# Side-chain replacements in an antibody Fv against trigger factor

A tyrosine flanked by an aspartate and a proline marked a binding site made largely of loops, several of them rich in glycine. The target was the FKBP-type PPIase domain of trigger factor from Nitratiruptor sp., and the binder was an antibody Fv. Nothing was measured experimentally; all structures and binding effects were computational predictions.

Target sequence: GDLVVIDFKGTLEDGSEIEGGSAQNFELRLGSGQFIPGFEEQVEGMKKGETKTIEVTFPEDYPNKELAGKKANFEVTLHTIKEKEKI

Starting Fv: VH: EVQLVESGGGLVQPGGSLRLSCAASGYTFSYLNIHWVRQAPGKGLEWVGMIAVYYGRTRFNPNFKDRFTISADTSKNTAYLQMNSLRAEDTAVYYCATDLHLRRFLQYWGQGTLVTVSS VL: DIQMTQSPSSLSASVGDRVTITCKSSQSLYLSSYKNNALAWYQQKPGKAPKLLIYWANKLESGVPSRFSGSGSGTDFTLTISSLQPEDFATYYCQQAYRELLTFGQGTKVEIK

Here is the predicted structure of the unmutated complex.
Amino acid sequence: GDLVVIDFKGTLEDGSEIEGGSAQNFELRLGSGQFIPGFEEQVEGMKKGETKTIEVTFPEDYPNKELAGKKANFEVTLHTIKEKEKI
Amino acid sequence: EVQLVESGGGLVQPGGSLRLSCAASGYTFSYLNIHWVRQAPGKGLEWVGMIAVYYGRTRFNPNFKDRFTISADTSKNTAYLQMNSLRAEDTAVYYCATDLHLRRFLQYWGQGTLVTVSS
Amino acid sequence: DIQMTQSPSSLSASVGDRVTITCKSSQSLYLSSYKNNALAWYQQKPGKAPKLLIYWANKLESGVPSRFSGSGSGTDFTLTISSLQPEDFATYYCQQAYRELLTFGQGTKVEIK
């Protein structure tokens, strides 16, 4: 897990914004599980300054019924890699 | 909806080892983040550590990193807390809890399992 | 490490009283990315697991009665119970979620007068 700084904005397929699904200058340790699975590994390959749209799908049994089973798109900008994971 | 059940607590002598289990249901197990939180008798809550099951990555309270490990077995929908070199001060109720893809706000908790470290 | 200090350590109150509990952190919990603070409040009754009441300092968890509210920013936070009910006699904990190393306040026990 690298520690990175990102912006992200999440929207459902109908264009509605996801509550709590947007932030700027968010510190994320990759592999920490702060996002739905599928998200963090797509950030892992990003370069400093890159913007990428990441698609994830909430599982059908997700506890928040307004999100369960739905696809979401996250527009993600990686600003900086604060700590690189040592191998 | 998410249910967590701890087990494996009991009486153990100082220097001994014990493995606690946290069985989860009601949600896709690999998508859970499983935290361990303990509470000594009459005391407050202390975070022990967590595992992000999907990634298999752990984080620990530094006070425990040398003696405790956290793992998960997706075939059994169960997370584990392995405790080694136990001391009397490790006597506590151990809870497992989850945060679900948001900040580390612990939304679901198990009932807890008591560990007593005594001669 | 972020230290969390609650006050008072305990209090006695009657049904119907307005109760406030304070939590102070050793550093700011404000996250500009969320325009809010990474702080939660939990209720714990004897022999039971903690129950999440408030997240993001001021947002009420689903199913929690509206008499509970959270306020504050930066390093100073307050849990308020507007009209204490018999089921509210419990121990309350604040918790910071600003860093990955989670820390809790020492607890505030609310007892029946």
């Amino acid at each position: 897990g690298d520690l990175v700084v990102i912006d992200f904005k999440g929207t459902l397929e109908d264009g509605s914004e996801i509550e709590g699904g947007s932030a700027q200058n968010f510190e994320l340790r990759l592999g920490s599980g702060q996002f739905i699975p599928g998200f963090e590994e797509q950030v892992e390959g990003m370069k400093k300054g890159e913007t990428k749209t990441i698609e994830v799908t909430f599982p059908e049994d997700y506890p928040n019924k307004e999100l369960a089973g739905k696809k979401a798109n996250f527009e993600v900008t990686l600003h900086t890699i604060k700590e690189k994971e040592k191998i | 909806e998410v249910q967590l059940v701890e087990s494996g607590g009991g009486l153990v002598q100082p220097g001994g080892s014990l493995r606690l289990s946290c069985a989860a249901s009601g949600y896709t197990f690999s998508y859970l983040n499983i935290h361990w939180v303990r509470q000594a008798p009459g005391k407050g809550l202390e975070w022990v550590g967590m595992i992000a099951v999907y990634y298999g990555r752990t984080r620990f309270n530094p006070n425990f990193k040398d003696r405790f490990t956290i793992s998960a077995d997706t075939s059994k929908n169960t997370a584990y807390l392995q405790m080694n070199s136990l001391r009397a001060e490790d006597t506590a109720v151990y809870y497992c809890a989850t945060d679900l893809h948001l900040r580390r706000f612990l939304q679901y908790w198990g009932q807890g399992t008591l560990v007593t470290v005594s001669s | 490490d972020i230290q969390m200090t609650q006050s008072p350590s305990s209090l006695s109150a009657s049904v119907g009283d307005r109760v406030t509990i304070t939590c102070k952190s050793s550093q700011s919990l404000y996250l500009s990315s969320y325009k809010n603070n990474a702080l939660a409040w939990y209720q714990q009754k004897p022999g039971k697991a903690p129950k999440l009441l408030i997240y993001w300092a001021n947002k009420l968890e689903s199913g929690v009665p509206s008499r509970f509210s959270g306020s504050g920013s930066g390093t100073d936070f307050t849990l308020t119970i507007s009209s204490l009910q018999p089921e509210d006699f419990a121990t309350y904990y604040c918790q910071q979620a600003y860093r990955e190393l989670l820390t809790f306040g020492q607890g505030t026990k609310v007892e029946i007068k």

Binder residues carry the label VH or VL and are numbered sequentially along each chain; unlabelled residues belong to the target. Each variant was compared with its parent, the best design up to that point.

## VH Y54F

Relative to the parent, VH Y54F left the predicted interaction about equally strong, so the starting design was kept. In CDR-H2, VH Tyr54 lay against target Pro37 and hydrogen-bonded to Glu41. Phenylalanine preserved the proline contact but lacked the hydroxyl for the bond, which suggested that this bond contributed little.

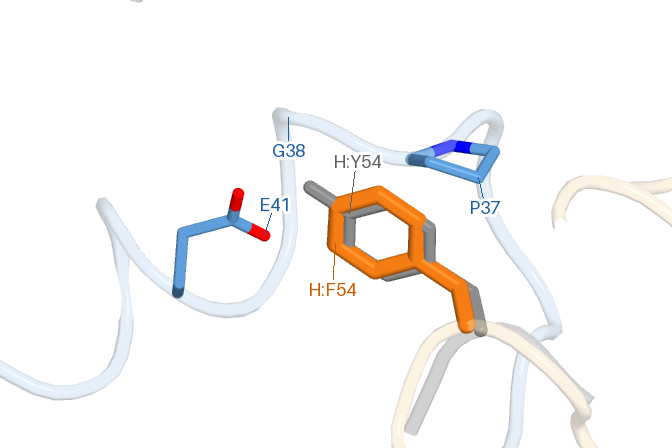
VH Y54F is shown with the old side chain in gray, the new one in orange, and target Pro37, Gly38 and Glu41 in blue. These views use one predicted model apiece and draw its polar contacts as dashes; the description keeps to bonds found in a majority of the models.

## VH Y54I and VH R59D

With VH Y54I and VH R59D in place, the target was predicted to be engaged worse than by the parent. VH Tyr54 had contacted Pro37 and Glu41, while VH Arg59 sat near the like charge of target Arg29. Aspartate might have relieved that repulsion, but the variant could not be placed reliably, and the effects of the two replacements could not be separated.

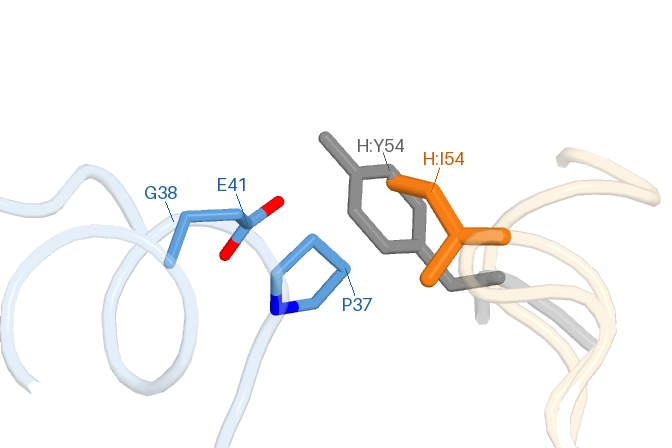
VH Y54I is shown beside target Pro37, Gly38 and Glu41.

## VH Y31S

When VH Y31S was modelled, it appeared to enhance binding, and this variant became the parent. In CDR-H1, the tyrosine had touched target Ile36, Pro37 and Pro59; serine met Pro59 and Tyr62.

The surroundings also shifted. VH Tyr27 left Pro59, Asp61 and Tyr62, while VH Val2 reached Pro63, VH Thr28 reached Pro59 and VH Leu32 reached Tyr62. Removing a bulky ring probably let the whole loop settle more favorably.

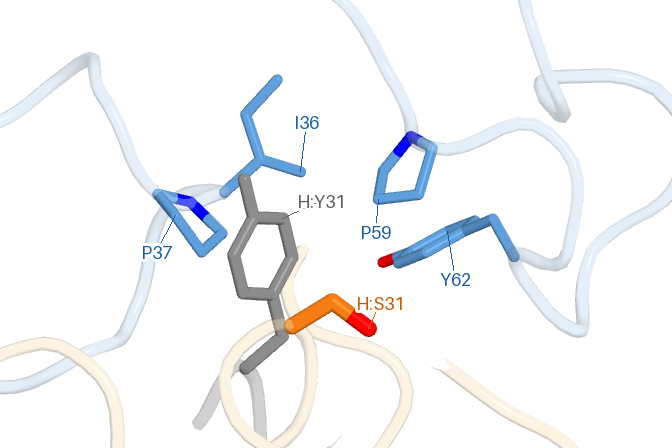
VH Y31S is shown with target Ile36, Pro37, Pro59 and Tyr62.

## VH T28F

Upon VH T28F, the complex was predicted to form far less readily. VH Thr28 in CDR-H1 had rested on target Pro59 and hydrogen-bonded to Asp61 through both backbone and side chain. No dependable arrangement emerged for phenylalanine, but a large ring without a hydroxyl was plausibly a poor partner for that carboxylate.

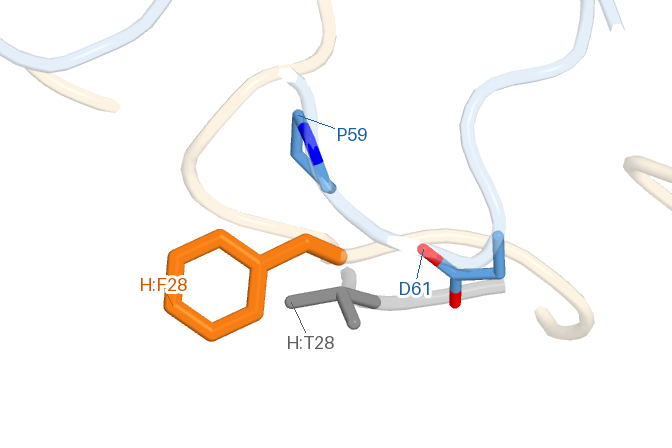
VH T28F is shown near target Pro59 and Asp61.

## VH S30M

The VH S30M variant gave a large loss in predicted affinity. VH Ser30, also in CDR-H1, had only grazed target Pro37, and the methionine variant had no trustworthy placement. So faint a contact did not explain the loss; the loop may have needed a small or polar residue to hold its shape.

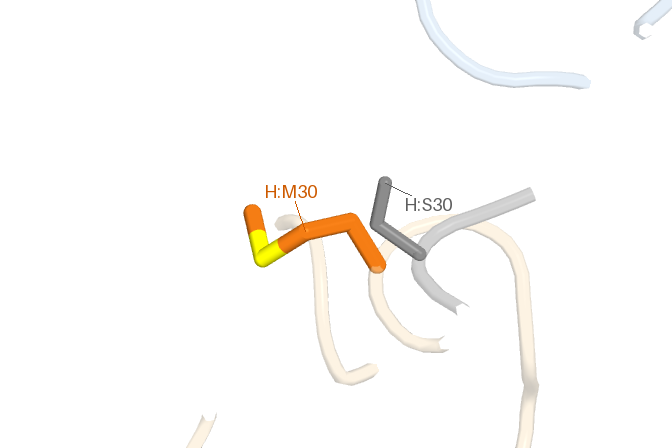
VH S30M is shown with no target residue close enough to be drawn.

## VH T28S and VH Y54G

Together, VH T28S and VH Y54G made the predicted interaction much weaker than the parent's. The original residues had held target Pro59 and Asp61, and Pro37 and Glu41, respectively; the new contacts were uncertain. Serine retained a hydroxyl whereas glycine removed an entire ring, making the latter chemically more drastic, although neither replacement was tested alone.

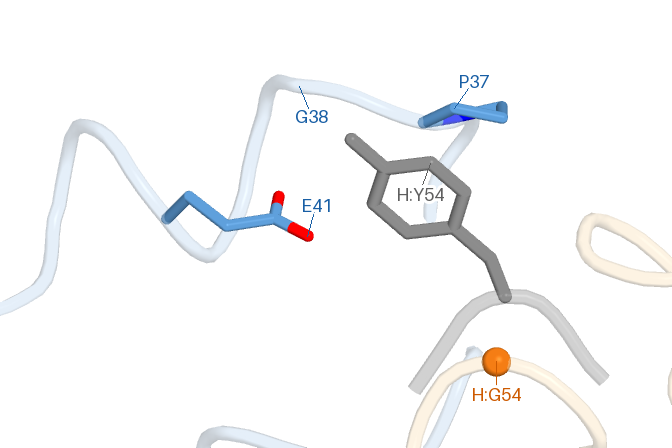
VH Y54G is shown beside target Pro37, Gly38 and Glu41.

## VH L102F

With VH L102F in place, the modelled Fv engaged the target better, and the replacement was carried forward alongside VH Y31S. Leucine at this CDR-H3 position had contacted only target Phe35. Phenylalanine kept that partner, reached Ile18, Gly20, Gly21 and Phe74, and made a backbone-to-backbone hydrogen bond with Gln34. The broader ring seemed to fill a hydrophobic recess, where the target's glycines would allow a close approach.

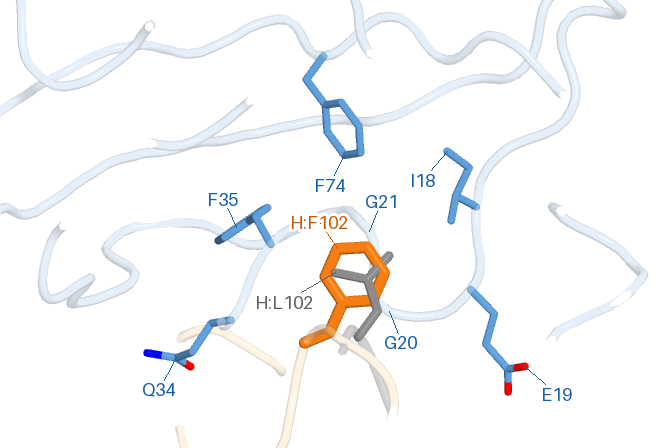
VH L102F is shown among target Ile18, Gly20, Gly21, Gln34, Phe35 and Phe74.

## VH S30I

Modelling VH S30I indicated severely impaired binding. The serine's marginal contact with target Pro37 again offered little explanation, and the variant's position on the target remained unresolved. Both flexible methionine and branched isoleucine had now fared badly, pointing toward a problem with added bulk or lost polarity.

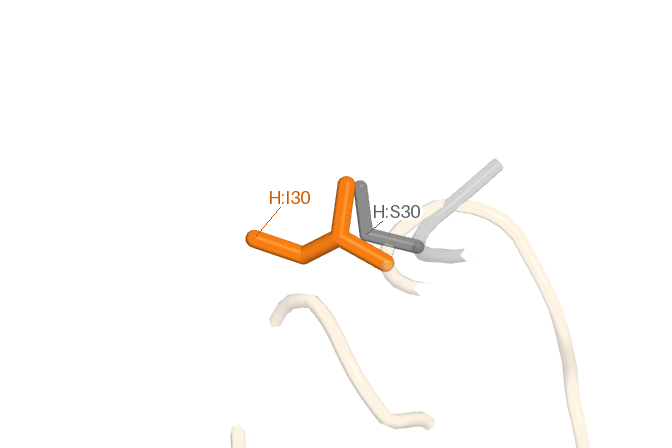
VH S30I is shown without target residues, as none lay near enough.

## VH Y54L

After VH Y54L, the complex was expected to form less readily. Leucine still touched target Pro37 but could not hydrogen-bond to Glu41. Nearby, VH Ser31 gained Pro37, while VH Thr28 lost Pro59 and VH Leu32 lost Tyr62. Since phenylalanine had given up the same bond without evident cost, the missing aromatic ring was the likelier cause.

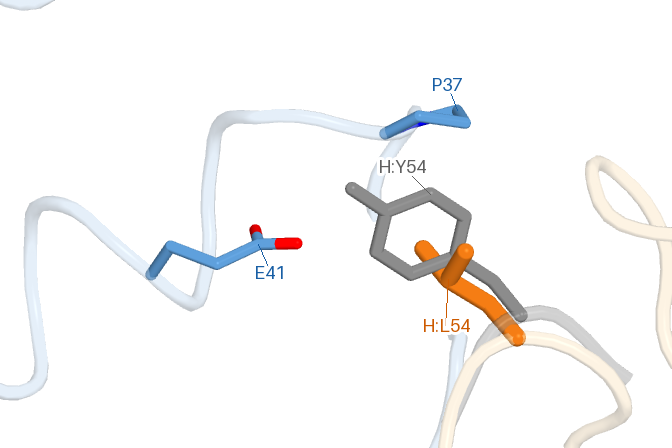
VH Y54L is shown with target Pro37 and Glu41.

## VH A52D

The VH A52D variant showed a steep fall in predicted affinity. VH Ala52 in CDR-H2 had lightly brushed target Gly31, Ser32 and Gly33. Aspartate could not be positioned with confidence, but fitting a larger, charged group against this loop would probably have cost both space and hydration.

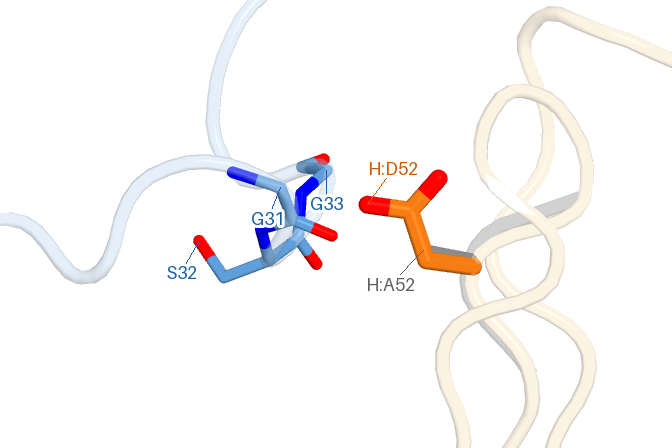
VH A52D is laid onto the parent's pose beside target Gly31, Ser32 and Gly33.

## VH M50L and VH R57Y

Relative to the parent, VH M50L with VH R57Y strengthened the predicted interaction, and both CDR-H2 replacements were kept. VH Met50 had skimmed target Ser32, whereas leucine made no persistent contact. VH Arg57 had touched Gly31 and formed a salt bridge with Glu85; tyrosine gave up the bridge and lay across Arg29, Gly31 and Ser32.

Elsewhere, the VH Leu100 backbone gained a hydrogen bond to Tyr62, and VH Arg104 gained one to the Gly33 backbone. VH Tyr54 lost its bond to Glu41, VH Tyr27 left Pro63, and VL Ser33 left Phe26. The new tyrosine's wider packing was a plausible benefit, but the credit belonged to the pair.

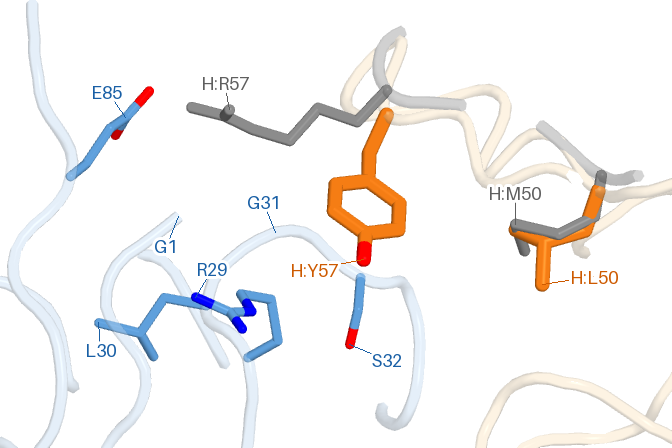
VH R57Y and VH M50L are shown near target Arg29, Gly31, Ser32 and Glu85.

## VL Y55K

With VL Y55K in place, predicted engagement was far worse than the parent's. This framework tyrosine had hydrogen-bonded to target Glu19, which lysine scarcely reached despite its complementary charge. VH Val2 and VH Leu32 also lost their hold on the loop carrying Tyr62 and Pro63, as VH Tyr27 returned to it. Placement of the polar group apparently mattered more than charge alone.

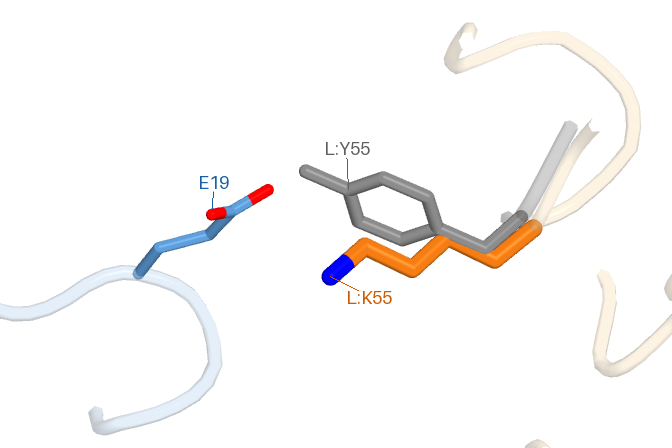
VL Y55K is shown next to target Glu19.

## VH Y55L and VH Y108L

Modelled together, VH Y55L and VH Y108L appeared to impair binding greatly. VH Tyr55 in CDR-H2 had covered target Gly31, Gly33, Glu40 and Glu41, hydrogen-bonding to the last, while VH Tyr108 in CDR-H3 had rested on Pro63. The leucines yielded no reliable geometry. Losing flat ring surfaces and a hydrogen bond could account for the result, though each position's share was unknown.

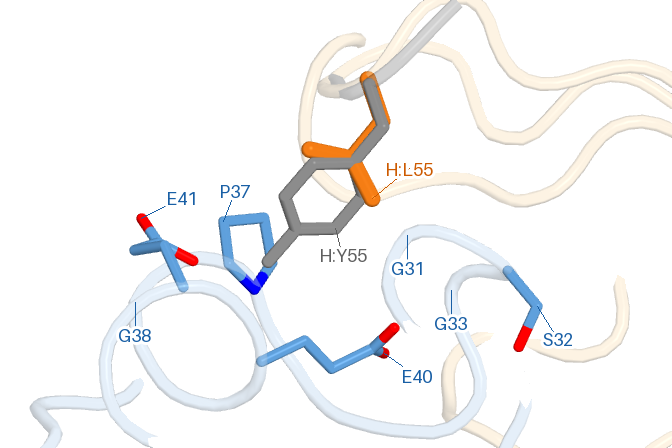
VH Y55L is laid onto the parent's pose near target Gly31, Gly33, Glu40 and Glu41.

## VH H101I and VH R103H

Upon VH H101I and VH R103H in CDR-H3, the complex was predicted to form less readily. VH His101 had nestled against target Gln34, Phe35, Ile36 and Tyr62, with a hydrogen bond to Tyr62. Isoleucine kept Gln34 and Phe35 and added Phe58, but lost Ile36 and Tyr62. VH Arg103 had grazed Phe26 and Gln34, while its replacement found no steady partner.

The bonds from VH Leu100 to Tyr62 and VH Arg104 to Gly33 also disappeared, although VH Tyr54 regained its bond to Glu41. The pair probably loosened the polar network around CDR-H3.

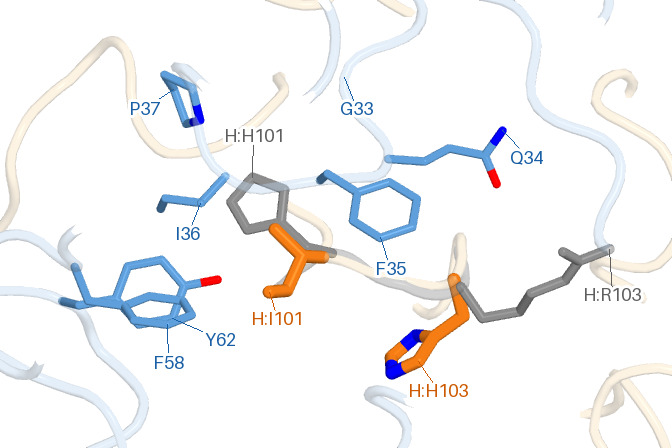
VH H101I and VH R103H are shown with target Gln34, Phe35, Ile36, Phe58 and Tyr62.

## VH H101Y

The VH H101Y variant suffered a large loss of predicted affinity. Tyrosine still met target Phe35, Ile36 and Tyr62, but lacked histidine's Gln34 contact and its hydrogen bond to Tyr62. VH Leu32 lost Tyr62, and VH Leu100 lost both Tyr62 and Pro63, while VH Tyr54 recovered its bond to Glu41. Aromatic character seemed insufficient, perhaps because the longer side chain displaced its neighbors.

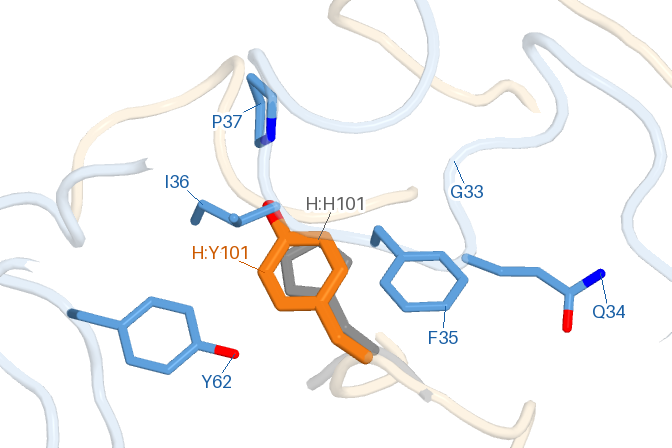
VH H101Y is shown among target Gln34, Phe35, Ile36 and Tyr62.

## VH H101T

Compared with the parent, VH H101T made the computed interaction far weaker. Threonine only brushed target Gln34 and Tyr62, giving up histidine's close packing and hydrogen bond. VH Tyr55 no longer packed against Glu41 and VH Arg104 lost its bond to Gly33, although VH Tyr54 again bonded to Glu41. A small polar residue apparently could not span the space that histidine occupied.

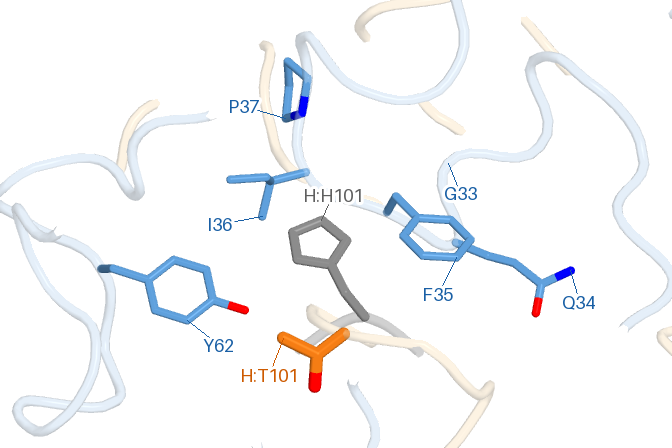
VH H101T is shown near target Gln34, Phe35, Ile36 and Tyr62.

## VH F102H

With VH F102H in place, the target was predicted to be engaged much less well. Phenylalanine had contacted target Ile18, Gly20, Gly21, Phe35 and Phe74, with its backbone bonded to Gln34. Histidine gave no convincing bound arrangement, and its smaller, polar ring was presumably ill suited to this nonpolar patch.

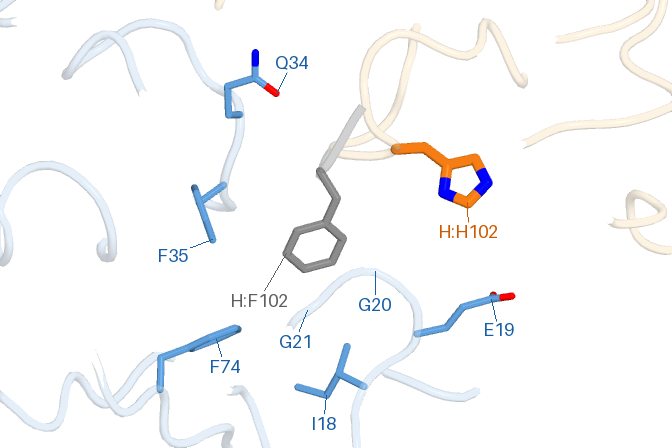
VH F102H is laid onto the parent's pose among target Ile18, Gly20, Gly21, Phe35 and Phe74.

## VH S31Y

When VH S31Y was modelled, restoring the starting residue, it appeared to impair binding sharply. Serine by now made only glancing contact with target Pro37 and Pro59, whereas tyrosine pressed against both and Ile36. However, VH Tyr27 moved onto Asp61, Tyr62 and Pro63 as VH Val2 and VH Leu32 lost their contacts there. This largely reversed the earlier rearrangement, suggesting that the ring's own contacts came at the expense of the overall fit.

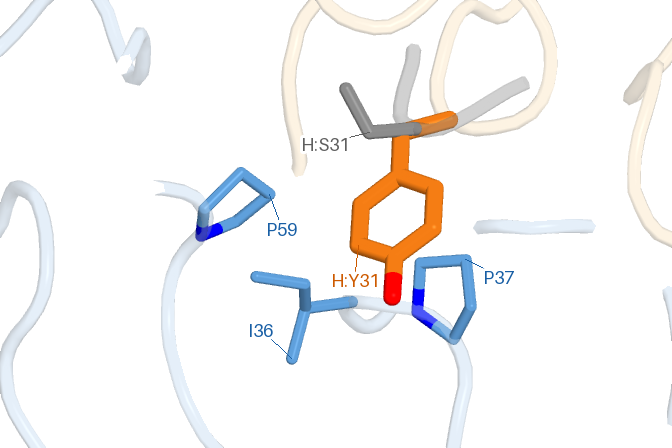
VH S31Y is shown with target Ile36, Pro37 and Pro59.

## The design with VH Y31S, M50L, R57Y and L102F

The best design carried these four VH replacements and an unchanged VL. Its predicted binding was far better than that of the starting Fv, and its interface was modelled with moderate confidence.

Final Fv: VH: EVQLVESGGGLVQPGGSLRLSCAASGYTFSSLNIHWVRQAPGKGLEWVGLIAVYYGYTRFNPNFKDRFTISADTSKNTAYLQMNSLRAEDTAVYYCATDLHFRRFLQYWGQGTLVTVSS VL: DIQMTQSPSSLSASVGDRVTITCKSSQSLYLSSYKNNALAWYQQKPGKAPKLLIYWANKLESGVPSRFSGSGSGTDFTLTISSLQPEDFATYYCQQAYRELLTFGQGTKVEIK

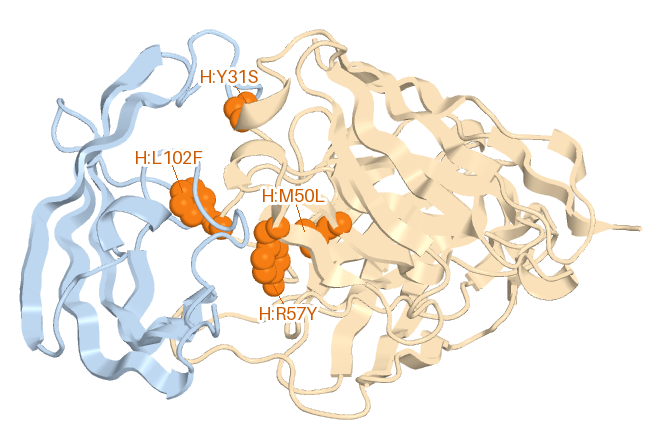
The whole final complex is shown with the target in pale blue, the binder in pale orange and the side chains that differ from the start as orange spheres.

## What the predictions favored against this target

In CDR-H3, the predictions favored phenylalanine at VH 102 against target Ile18, Phe35 and Phe74, and histidine at VH 101, which combined compact packing with a hydrogen bond to Tyr62. In CDR-H1, they favored threonine at VH 28 for Asp61 and small serines at VH 30 and 31.

CDR-H2 did best with an aromatic ring at VH 54 over Pro37, with or without a hydroxyl, and with alanine at VH 52. Tyrosines at VH 55, 57 and 108 supplied further packing, although each was changed only as part of a pair, as was VH 50. At VL 55, tyrosine was the preferred partner for Glu19.

The predictions argued against bulky residues at VH 28, 30 and 31, aspartate at VH 52, loss of the ring at VH 54, tyrosine or threonine at VH 101, a polar ring at VH 102, and lysine at VL 55. Overall, they favored side chains that fitted their own patch of the target while leaving neighboring residues well seated.